A tryptophan on one of the target's helices sits where the two antibody chains meet, hydrogen bonding to the heavy chain while the light chain rests against it. The target is an IPExxxVDY family protein from Flavobacteriaceae, and the binder is an antibody Fv. All structures and outcomes here are computed, and none has been confirmed by experiment.

Target sequence: MIQFDMCESLIILDQSKNGILTFCNRSKLFQLIFNNLCFELYEWELDAFKEYIHQLDASYWEKQLKHWSQQRKIPISVGKKHFIVLVNKEELIEIKQLLRYEKLQPELIGYHDIDYTFIEN

Starting design: VH: EVQLVESGGGLVQPGRSLRLSCTTSGFKFQYWGVSWFRQAPGKGLEWVGFIDTRLFGYTAEYAAFVKGRFTISRDDSRSIAYLQMTSLKPEDTAVYYCSRLDINSGGKEYWGQGTLVTVSS VL: DILMTQTPLSLSVTPGQPASISCKSSQSVVNIFGISLLYWYLQKPGQSPQLLIYEASYRKSGVPERFSGSGSGTDFTLKIRRVEAEDVGVYYCMQLVQDPRTFGQGTKVEIK

The predicted pose of the binder on its target:
């Protein structure tokens, strides 16, 4: 059961214009929320998703779909077969940035930052 | 350099079993699907099956002529894919290839050199 | 299953002359994005298959410009503008739009 609203120890790992990456120490799930999408991932799923997203070649897809009327031309496969999310190049870059959460160091957040919950996991 | 090397082929009697291995190096194996193909002596190519990554549930697909007899699996920690063949028939005699096809960025495909399986009494 | 039919099955070409291979599918190999998931392979004597053309018309990196693919829907063509000795082998088309993935019967190209 996914309980994003019920996570009492939610940690914000990174945030961007259109998205946020969080971690719930209780469930051990990461949540990547981007526009109207929510990906809820165990750490190994997050690692695999990062690599999958890195392998996507935006220039290739933009060329293949150049005559397609949709603005979002980069397909991301989600779940099992036939579920595809479309993003544009700027959105793909933003997702990649959110997935590099090591940019957020606990000591850079504040002087009463004693929460070690996301470090464990 | 990306490499795939098939092994485990040989002479086997009808009705027996054989396991082929696809040993890989030069890429992060766990993030790539693997296909098996075969080619009977003097004949054309046939797709045998495919196994996806952990992110996509290790889902496997098979050609009808091997379904129920062949099983594709993988060991991501060792970077090896397997083709377990059971109830072997003379018509299964072929060179078996493993391959990594990148359908997400086009054109990045690698094949092994093949291993010969001969099913004969 | 999508049946892939190649013609001709054998082709003997004088060096420097063009060659053309047809591949027809029993149903559309176009995905929801309008991309033809049609692939051309060359298997040189004694070697593993190698990809030449992906998605009907795009050459894999390192493939000479004399190779070109065209077509859409169910009717596809591989052309070799000027056949060279190194082009000898069996050419296969393959569809990737649905499982099981299927190949054409192959077209053997020889120099004469």
């Amino acid at each position: 059961m996914i309980q994003f609203d019920m996570c009492e120890s939610l940690i914000i790992l990174d945030q961007s214009k259109n998205g946020i990456l969080t971690f719930c120490n209780r469930s051990k799930l990461f949540q990547l929320i981007f526009n109207n999408l929510c990906f809820e991932l165990y750490e190994w799923e997050l690692d695999a998703f990062k690599e999958y997203i890195h392998q996507l070649d935006a220039s290739y897809w933009e060329k293949q779909l150049k005559h397609w009327s949709q603005q979002r031309k980069i397909p991301i496969s989600v779940g099992k077969k036939h579920f595809i999310v479309l993003v544009n190049k700027e959105e793909l870059i933003e997702i990649k940035q959110l997935l590099r959460y090591e940019k957020l160091q606990p000591e850079l957040i504040g002087y009463h930052d004693i929460d070690y919950t996301f470090i464990e996991n | 350099e990306v490499q795939l090397v098939e092994s485990g082929g040989g002479l086997v009697q009808p009705g027996r079993s054989l396991r082929l291995s696809c040993t890989t190096s030069g890429f992060k194996f766990q993030y790539w699907g693997v296909s098996w193909f075969r080619q009977a002596p003097g004949k054309g190519l046939e797709w045998v099956g495919f196994i996806d990554t952990r992110l996509f549930g290790y889902t496997a697909e098979y050609a009808a002529f091997v379904k129920g007899r062949f099983t594709i699996s993988r060991d991501d920690s060792r970077s090896i894919a397997y083709l377990q063949m059971t109830s072997l028939k003379p018509e299964d005699t072929a060179v078996y290839y493993c391959s990594r096809l990148d359908i997400n960025s086009g054109g990045k495909e690698y094949w092994g050199q093949g291993t010969l399986v001969t099913v004969s009494s | 299953d999508i049946l892939m039919t190649q013609t001709p099955l054998s082709l003997s070409v004088t060096p420097g002359q063009p060659a053309s291979i047809s591949c027809k599918s029993s149903q559309s190999v176009v995905n929801i994005f309008g991309i033809s998931l049609l692939y051309w392979y060359l298997q040189k004597p004694g070697q593993s298959p190698q990809l030449l053309i992906y998605e009907a018309s795009y050459r894999k990196s390192g493939v000479p410009e004399r190779f070109s693919g065209s077509g859409s829907g169910t009717d596809f063509t591989l052309k070799i503008r000027r056949v060279e000795a190194e082009d000898v082998g069996v050419y296969y088309c393959m569809q990737l739009v649905q499982d099981p993935r299927t190949f054409g019967q192959g077209t053997k190209v020889e120099i004469k």

Numbering runs sequentially along each chain rather than following an antibody scheme.

## Variant 1: CDR-H1 and CDR-H3

The edits are heavy-chain Y31R and G106S. The tyrosine lies against target Ala48 and Glu51, while the glycine grazes target Tyr60. The pair is expected to reduce affinity and is dropped. No reliable pose emerges. Arginine might have paired with the glutamate, but perhaps cannot replace the ring's packing; the serine could equally be responsible.

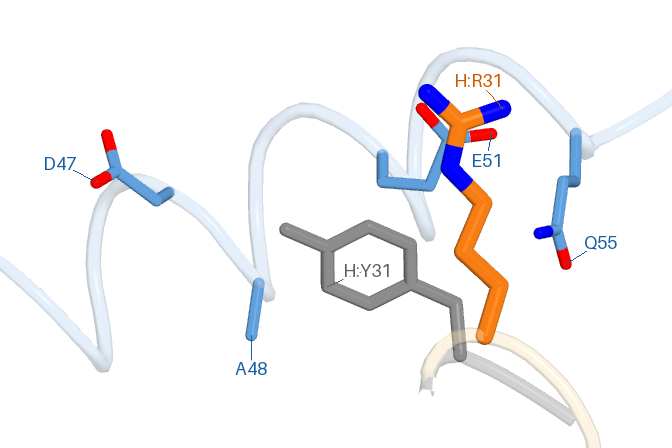
Heavy-chain Y31R overlaid on the earlier pose, with the old side chain gray, the new one orange, and target Asp47, Ala48, Glu51 and Gln55 blue. Dashes in these pictures mark polar contacts in a single prediction; some don't hold up in repeat predictions, and the text doesn't count them.

## Variant 2: An isomer in CDR-L1

Light-chain I35L alters a residue that contacts target Trp61 and Leu65. It scores above the starting design and becomes the running best. Leucine keeps target Leu65 and trades Trp61 for Gln64. Light-chain Glu55 gains a hydrogen bond to that glutamine and light-chain Asp99 a salt bridge to target Lys81, although light-chain Phe33 leaves target Leu86. Moving the branch outward may let the light chain settle better against the helix.

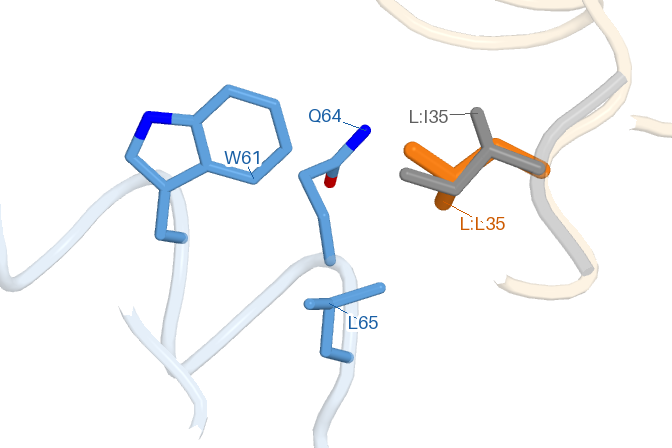
Light-chain I35L beside target Trp61, Gln64 and Leu65.

## Variant 3: Lysine in CDR-H2

Heavy-chain T53K replaces a threonine with no persistent target contact. The calculation disfavors it, so the running best stands. The variant's placement is uncertain, and contacts offer no explanation.

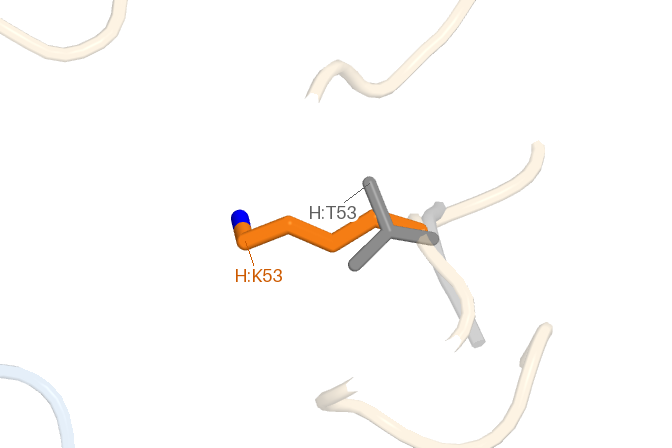
Heavy-chain T53K, with no target residue near enough to draw.

## Variant 4: Glutamate and glutamine

Heavy-chain S105E comes with light-chain F33Q. The serine brushes target Asp57 and Tyr60; the phenylalanine nestles among target Leu65, Trp68 and Ile84. This variant is predicted to be strongly deleterious and is set aside, without a dependable pose. Glutamine probably suits the hydrophobic patch poorly, and glutamate may repel the aspartate, but their effects cannot be separated.

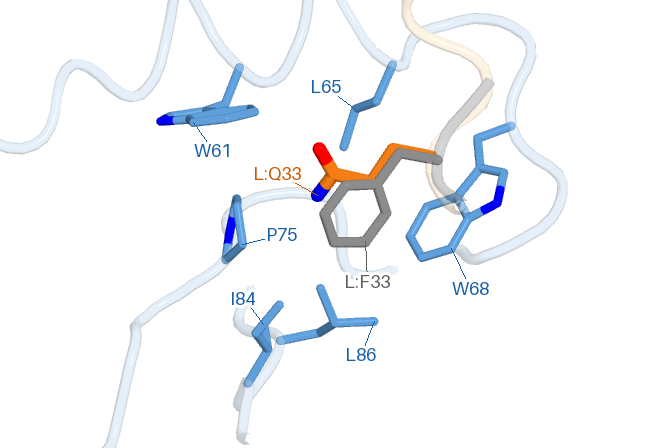
Light-chain F33Q overlaid on the earlier pose, among target Trp61, Leu65, Trp68, Pro75, Ile84 and Leu86.

## Variant 5: Threonine in CDR-H2

Heavy-chain R54T shortens an arginine that leans on target Trp44. The edit is expected to hurt, and arginine stays. The new geometry is unresolved, but threonine presumably lacks the reach, and certainly the charge, that make arginine a good partner for an indole ring.

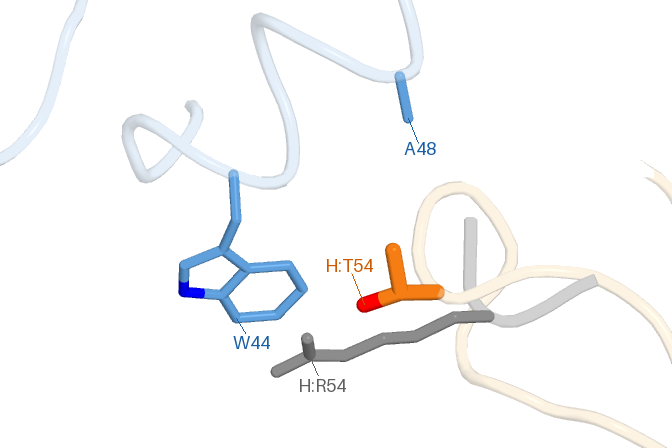
Heavy-chain R54T near target Trp44 and Ala48.

## Variant 6: Small polar side chains

Here heavy-chain N104D and G106S join light-chain S36T. The asparagine makes a backbone hydrogen bond to target Trp61, the glycine skims target Tyr60, and the light-chain serine has no regular partner. The combination scores far below the running best and is discarded. It cannot be placed with confidence, though an added negative charge near target Asp57 is one plausible cause.

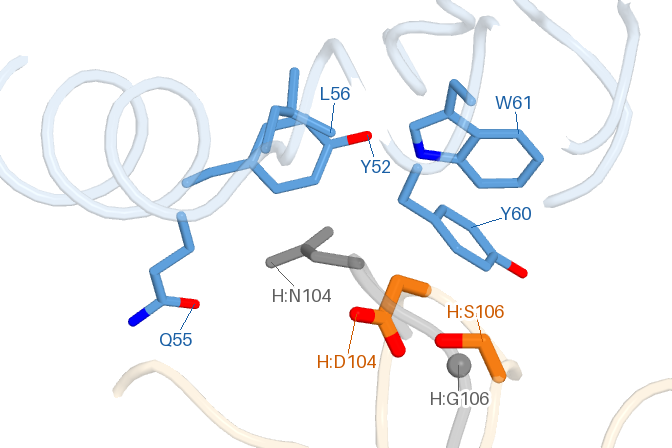
Heavy-chain N104D and G106S overlaid on the earlier pose, with target Tyr52, Gln55, Leu56, Tyr60 and Trp61.

## Variant 7: Two leucines and a glycine

The edits are heavy-chain L55I and G106N, plus light-chain L35F. The heavy-chain leucine meets target Glu45 and Ala48, the glycine just reaches target Tyr60, and the light-chain leucine covers target Gln64 and Leu65. Together they are expected to reduce affinity sharply, and none is kept. With no trustworthy pose, I can only suspect that altered branching or extra bulk spoils the fit against the helices.

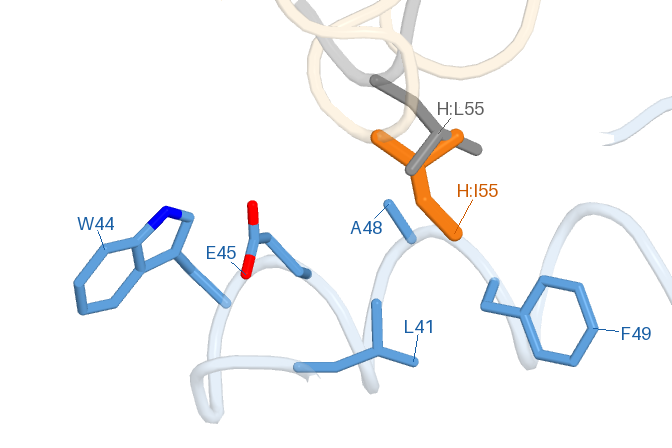
Heavy-chain L55I with target Leu41, Trp44, Glu45, Ala48 and Phe49.

## Variant 8: Residues outside the contact surface

Heavy-chain T53K returns, alongside heavy-chain G107A and light-chain L37Q. None of the old residues steadily touches the target. The calculation favors this set, which becomes the running best. The lysine lightly touches target Tyr52 and Gln55, while the other two still lack stable contacts. Heavy-chain Leu55 and Phe56 now engage target Tyr52, and heavy-chain Tyr31 gains a backbone hydrogen bond to target Gln55; light-chain Tyr58 loses its bond to target Gln64. Since lysine alone was disfavored, its companions evidently matter, perhaps by adjusting loop shape.

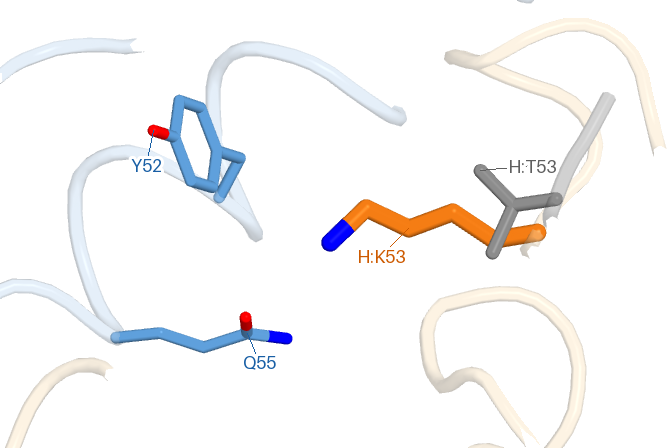
Heavy-chain T53K beside target Tyr52 and Gln55.

## Variant 9: A leucine and two aspartates

Heavy-chain F56L, N104D and S105D arrive together. The phenylalanine contacts target Tyr52 and Ser77; the asparagine touches target Leu56 and bonds to Trp61; the serine grazes target Gln55, Asp57 and Tyr60. The variant is expected to hurt badly and is abandoned. No clear pose results. Two carboxylates near target Asp57 could be repulsive, though losing the aromatic ring may also contribute.

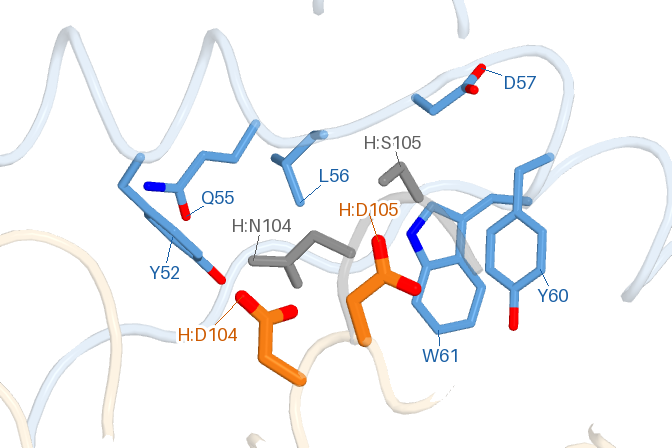
Heavy-chain N104D and S105D overlaid on the earlier pose, with target Tyr52, Gln55, Leu56, Asp57, Tyr60 and Trp61.

## Variant 10: Valine in CDR-L1

Light-chain F33V removes a ring lying against target Leu65, Trp68 and Pro75. It scores far below the running best, so phenylalanine remains. Valine reaches the leucine and tryptophan but misses the proline. Light-chain Glu55 loses its hydrogen bond to target Gln64, while light-chain Tyr54 picks up target Tyr60. Hydrophobicity alone seems insufficient: this patch probably needs a broad side chain.

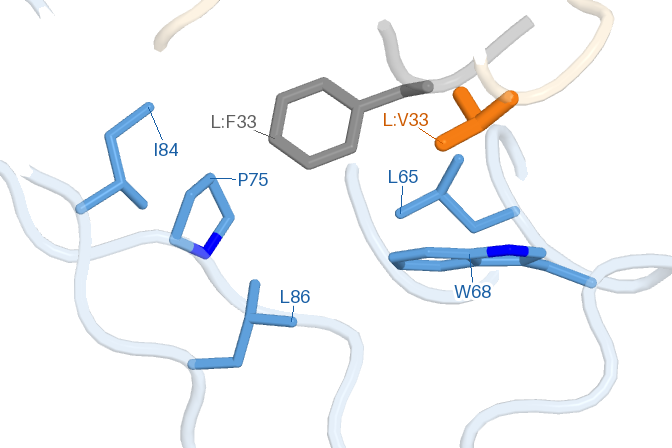
Light-chain F33V among target Leu65, Trp68, Pro75, Ile84 and Leu86.

## Variant 11: Glutamate and proline

Heavy-chain Q30E and G106P replace a glutamine with no lasting contact and the glycine that skims target Tyr60. The pair is expected to enhance affinity greatly and becomes the running best. Neither new residue holds a steady contact. Instead, heavy-chain Ile103 settles onto target Tyr52, Gln55 and Leu56, as heavy-chain Asn104 gives up its backbone bond to target Trp61. Proline may stiffen CDR-H3 in a useful shape, although the glutamate's share is unknown.

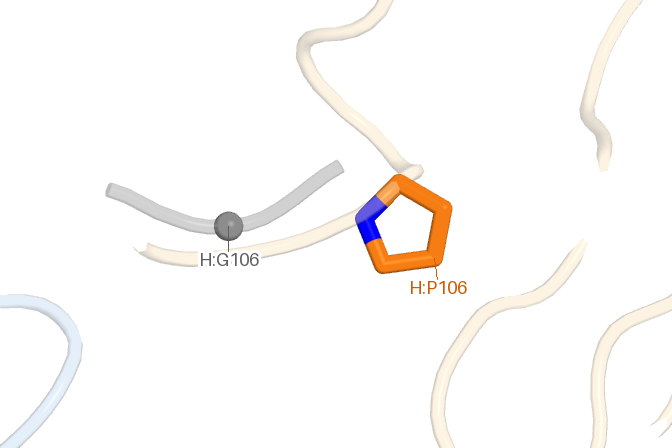
Heavy-chain G106P, with the old binder overlaid on the new pose and no target residue close enough to draw.

## Variant 12: CDR-L1 and the framework

The light-chain edits are F33P, L35P and Y54I. The phenylalanine touches target Trp61, Leu65, Trp68 and Leu86, the leucine target Gln64 and Leu65, and the framework tyrosine target Tyr60. The calculation strongly disfavors the trio, which is not retained. Its pose is indeterminate; two prolines could distort CDR-L1, and two aromatic surfaces disappear at once.

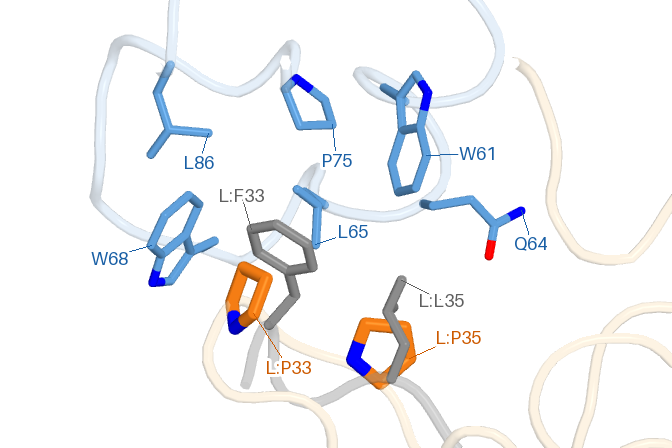
Light-chain F33P and L35P with target Trp61, Gln64, Leu65, Trp68, Pro75 and Leu86.

## Variant 13: A lysine on each chain

Heavy-chain K53V accompanies light-chain K60T. The first lysine brushes target Tyr52; the second has no consistent partner. The result is predicted to be highly deleterious, and both lysines stay. Neither replacement engages the target steadily. Heavy-chain Leu55 and Phe56 lose target Tyr52, and heavy-chain Tyr31 its bond to target Gln55. Gains, including a salt bridge from heavy-chain Lys28 to target Glu51, apparently cannot compensate. The lost contacts appeared in variant 8, suggesting that heavy-chain Lys53 helps organize them.

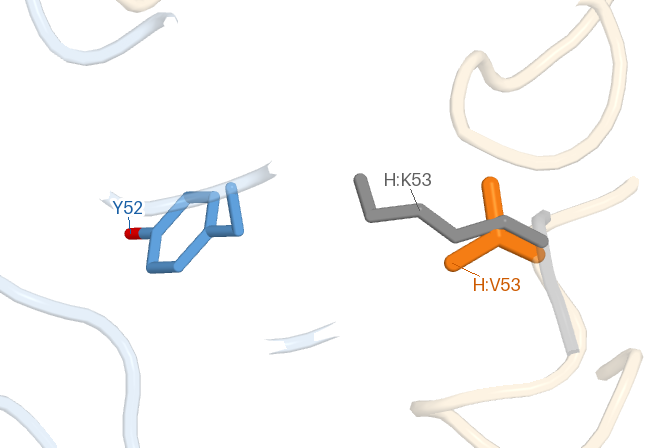
Heavy-chain K53V near target Tyr52.

## Variant 14: Valine in CDR-H2

Heavy-chain L55V trims a leucine resting on target Ala48 and Tyr52. It is expected to reduce affinity substantially and is not adopted. Valine keeps both partners, but heavy-chain Tyr31, Trp32 and Arg54 lose their packing with target Ala48, Gln55 and Trp44, respectively. Although other contacts form, the shorter side chain seems to unsettle its neighbors.

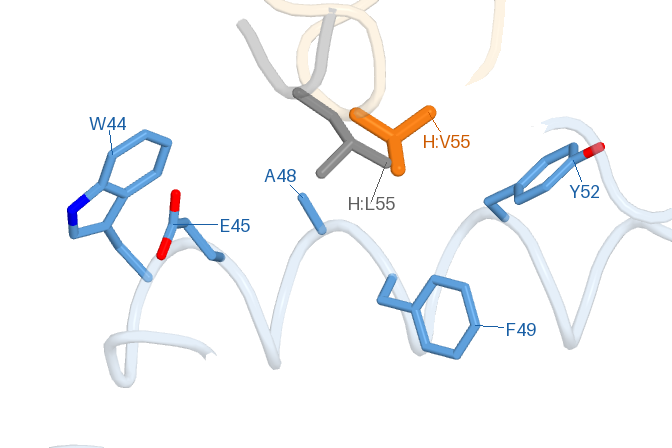
Heavy-chain L55V with target Trp44, Glu45, Ala48, Phe49 and Tyr52.

## What the predictions favor

The best design is variant 11, which scores far above the start. It carries heavy-chain Q30E, T53K, G106P and G107A, with light-chain I35L and L37Q.

Final design: VH: EVQLVESGGGLVQPGRSLRLSCTTSGFKFEYWGVSWFRQAPGKGLEWVGFIDKRLFGYTAEYAAFVKGRFTISRDDSRSIAYLQMTSLKPEDTAVYYCSRLDINSPAKEYWGQGTLVTVSS VL: DILMTQTPLSLSVTPGQPASISCKSSQSVVNIFGLSQLYWYLQKPGQSPQLLIYEASYRKSGVPERFSGSGSGTDFTLKIRRVEAEDVGVYYCMQLVQDPRTFGQGTKVEIK

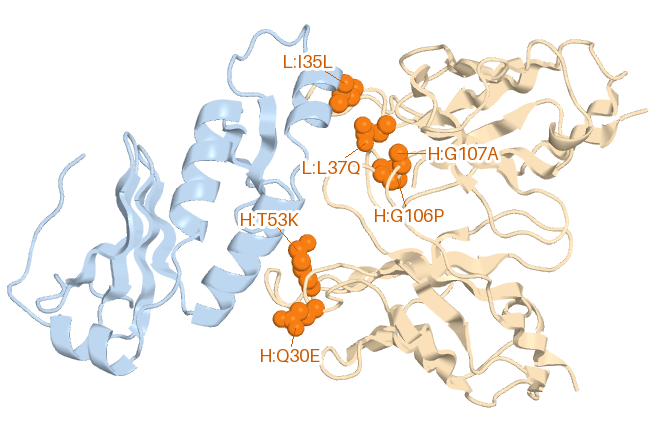
The final complex, with the target pale blue, the binder pale orange, and side chains that differ from the start as orange spheres.

The predictions favor a large aromatic at light-chain 33 for target Trp61, Leu65, Trp68 and Leu86, with leucine at light-chain 35. Light-chain Glu55 supplies hydrogen bonds to target Tyr60 and Gln64. Along the target's Trp44 to Leu56 stretch, the modelled interface relies on heavy-chain aromatics at 31, 32 and 56, arginine at 54, leucine at 55 and isoleucine at 103. Neutral heavy-chain Asn104 bonds to target Trp61 and the backbone of target Gln55 and Asp57. Salt bridges join heavy-chain Lys108 to target Asp57 and light-chain Asp99 to target Lys81.

The calculation also favors the combinations that replace the heavy-chain glycines at 106 and 107 with proline and alanine, and heavy-chain Lys53 is best kept with its companion edits. It argues against shrinking light-chain Phe33 or heavy-chain Arg54 and Leu55. Acidic residues at heavy-chain 104 and 105 also look best avoided, though they were only tested alongside other edits.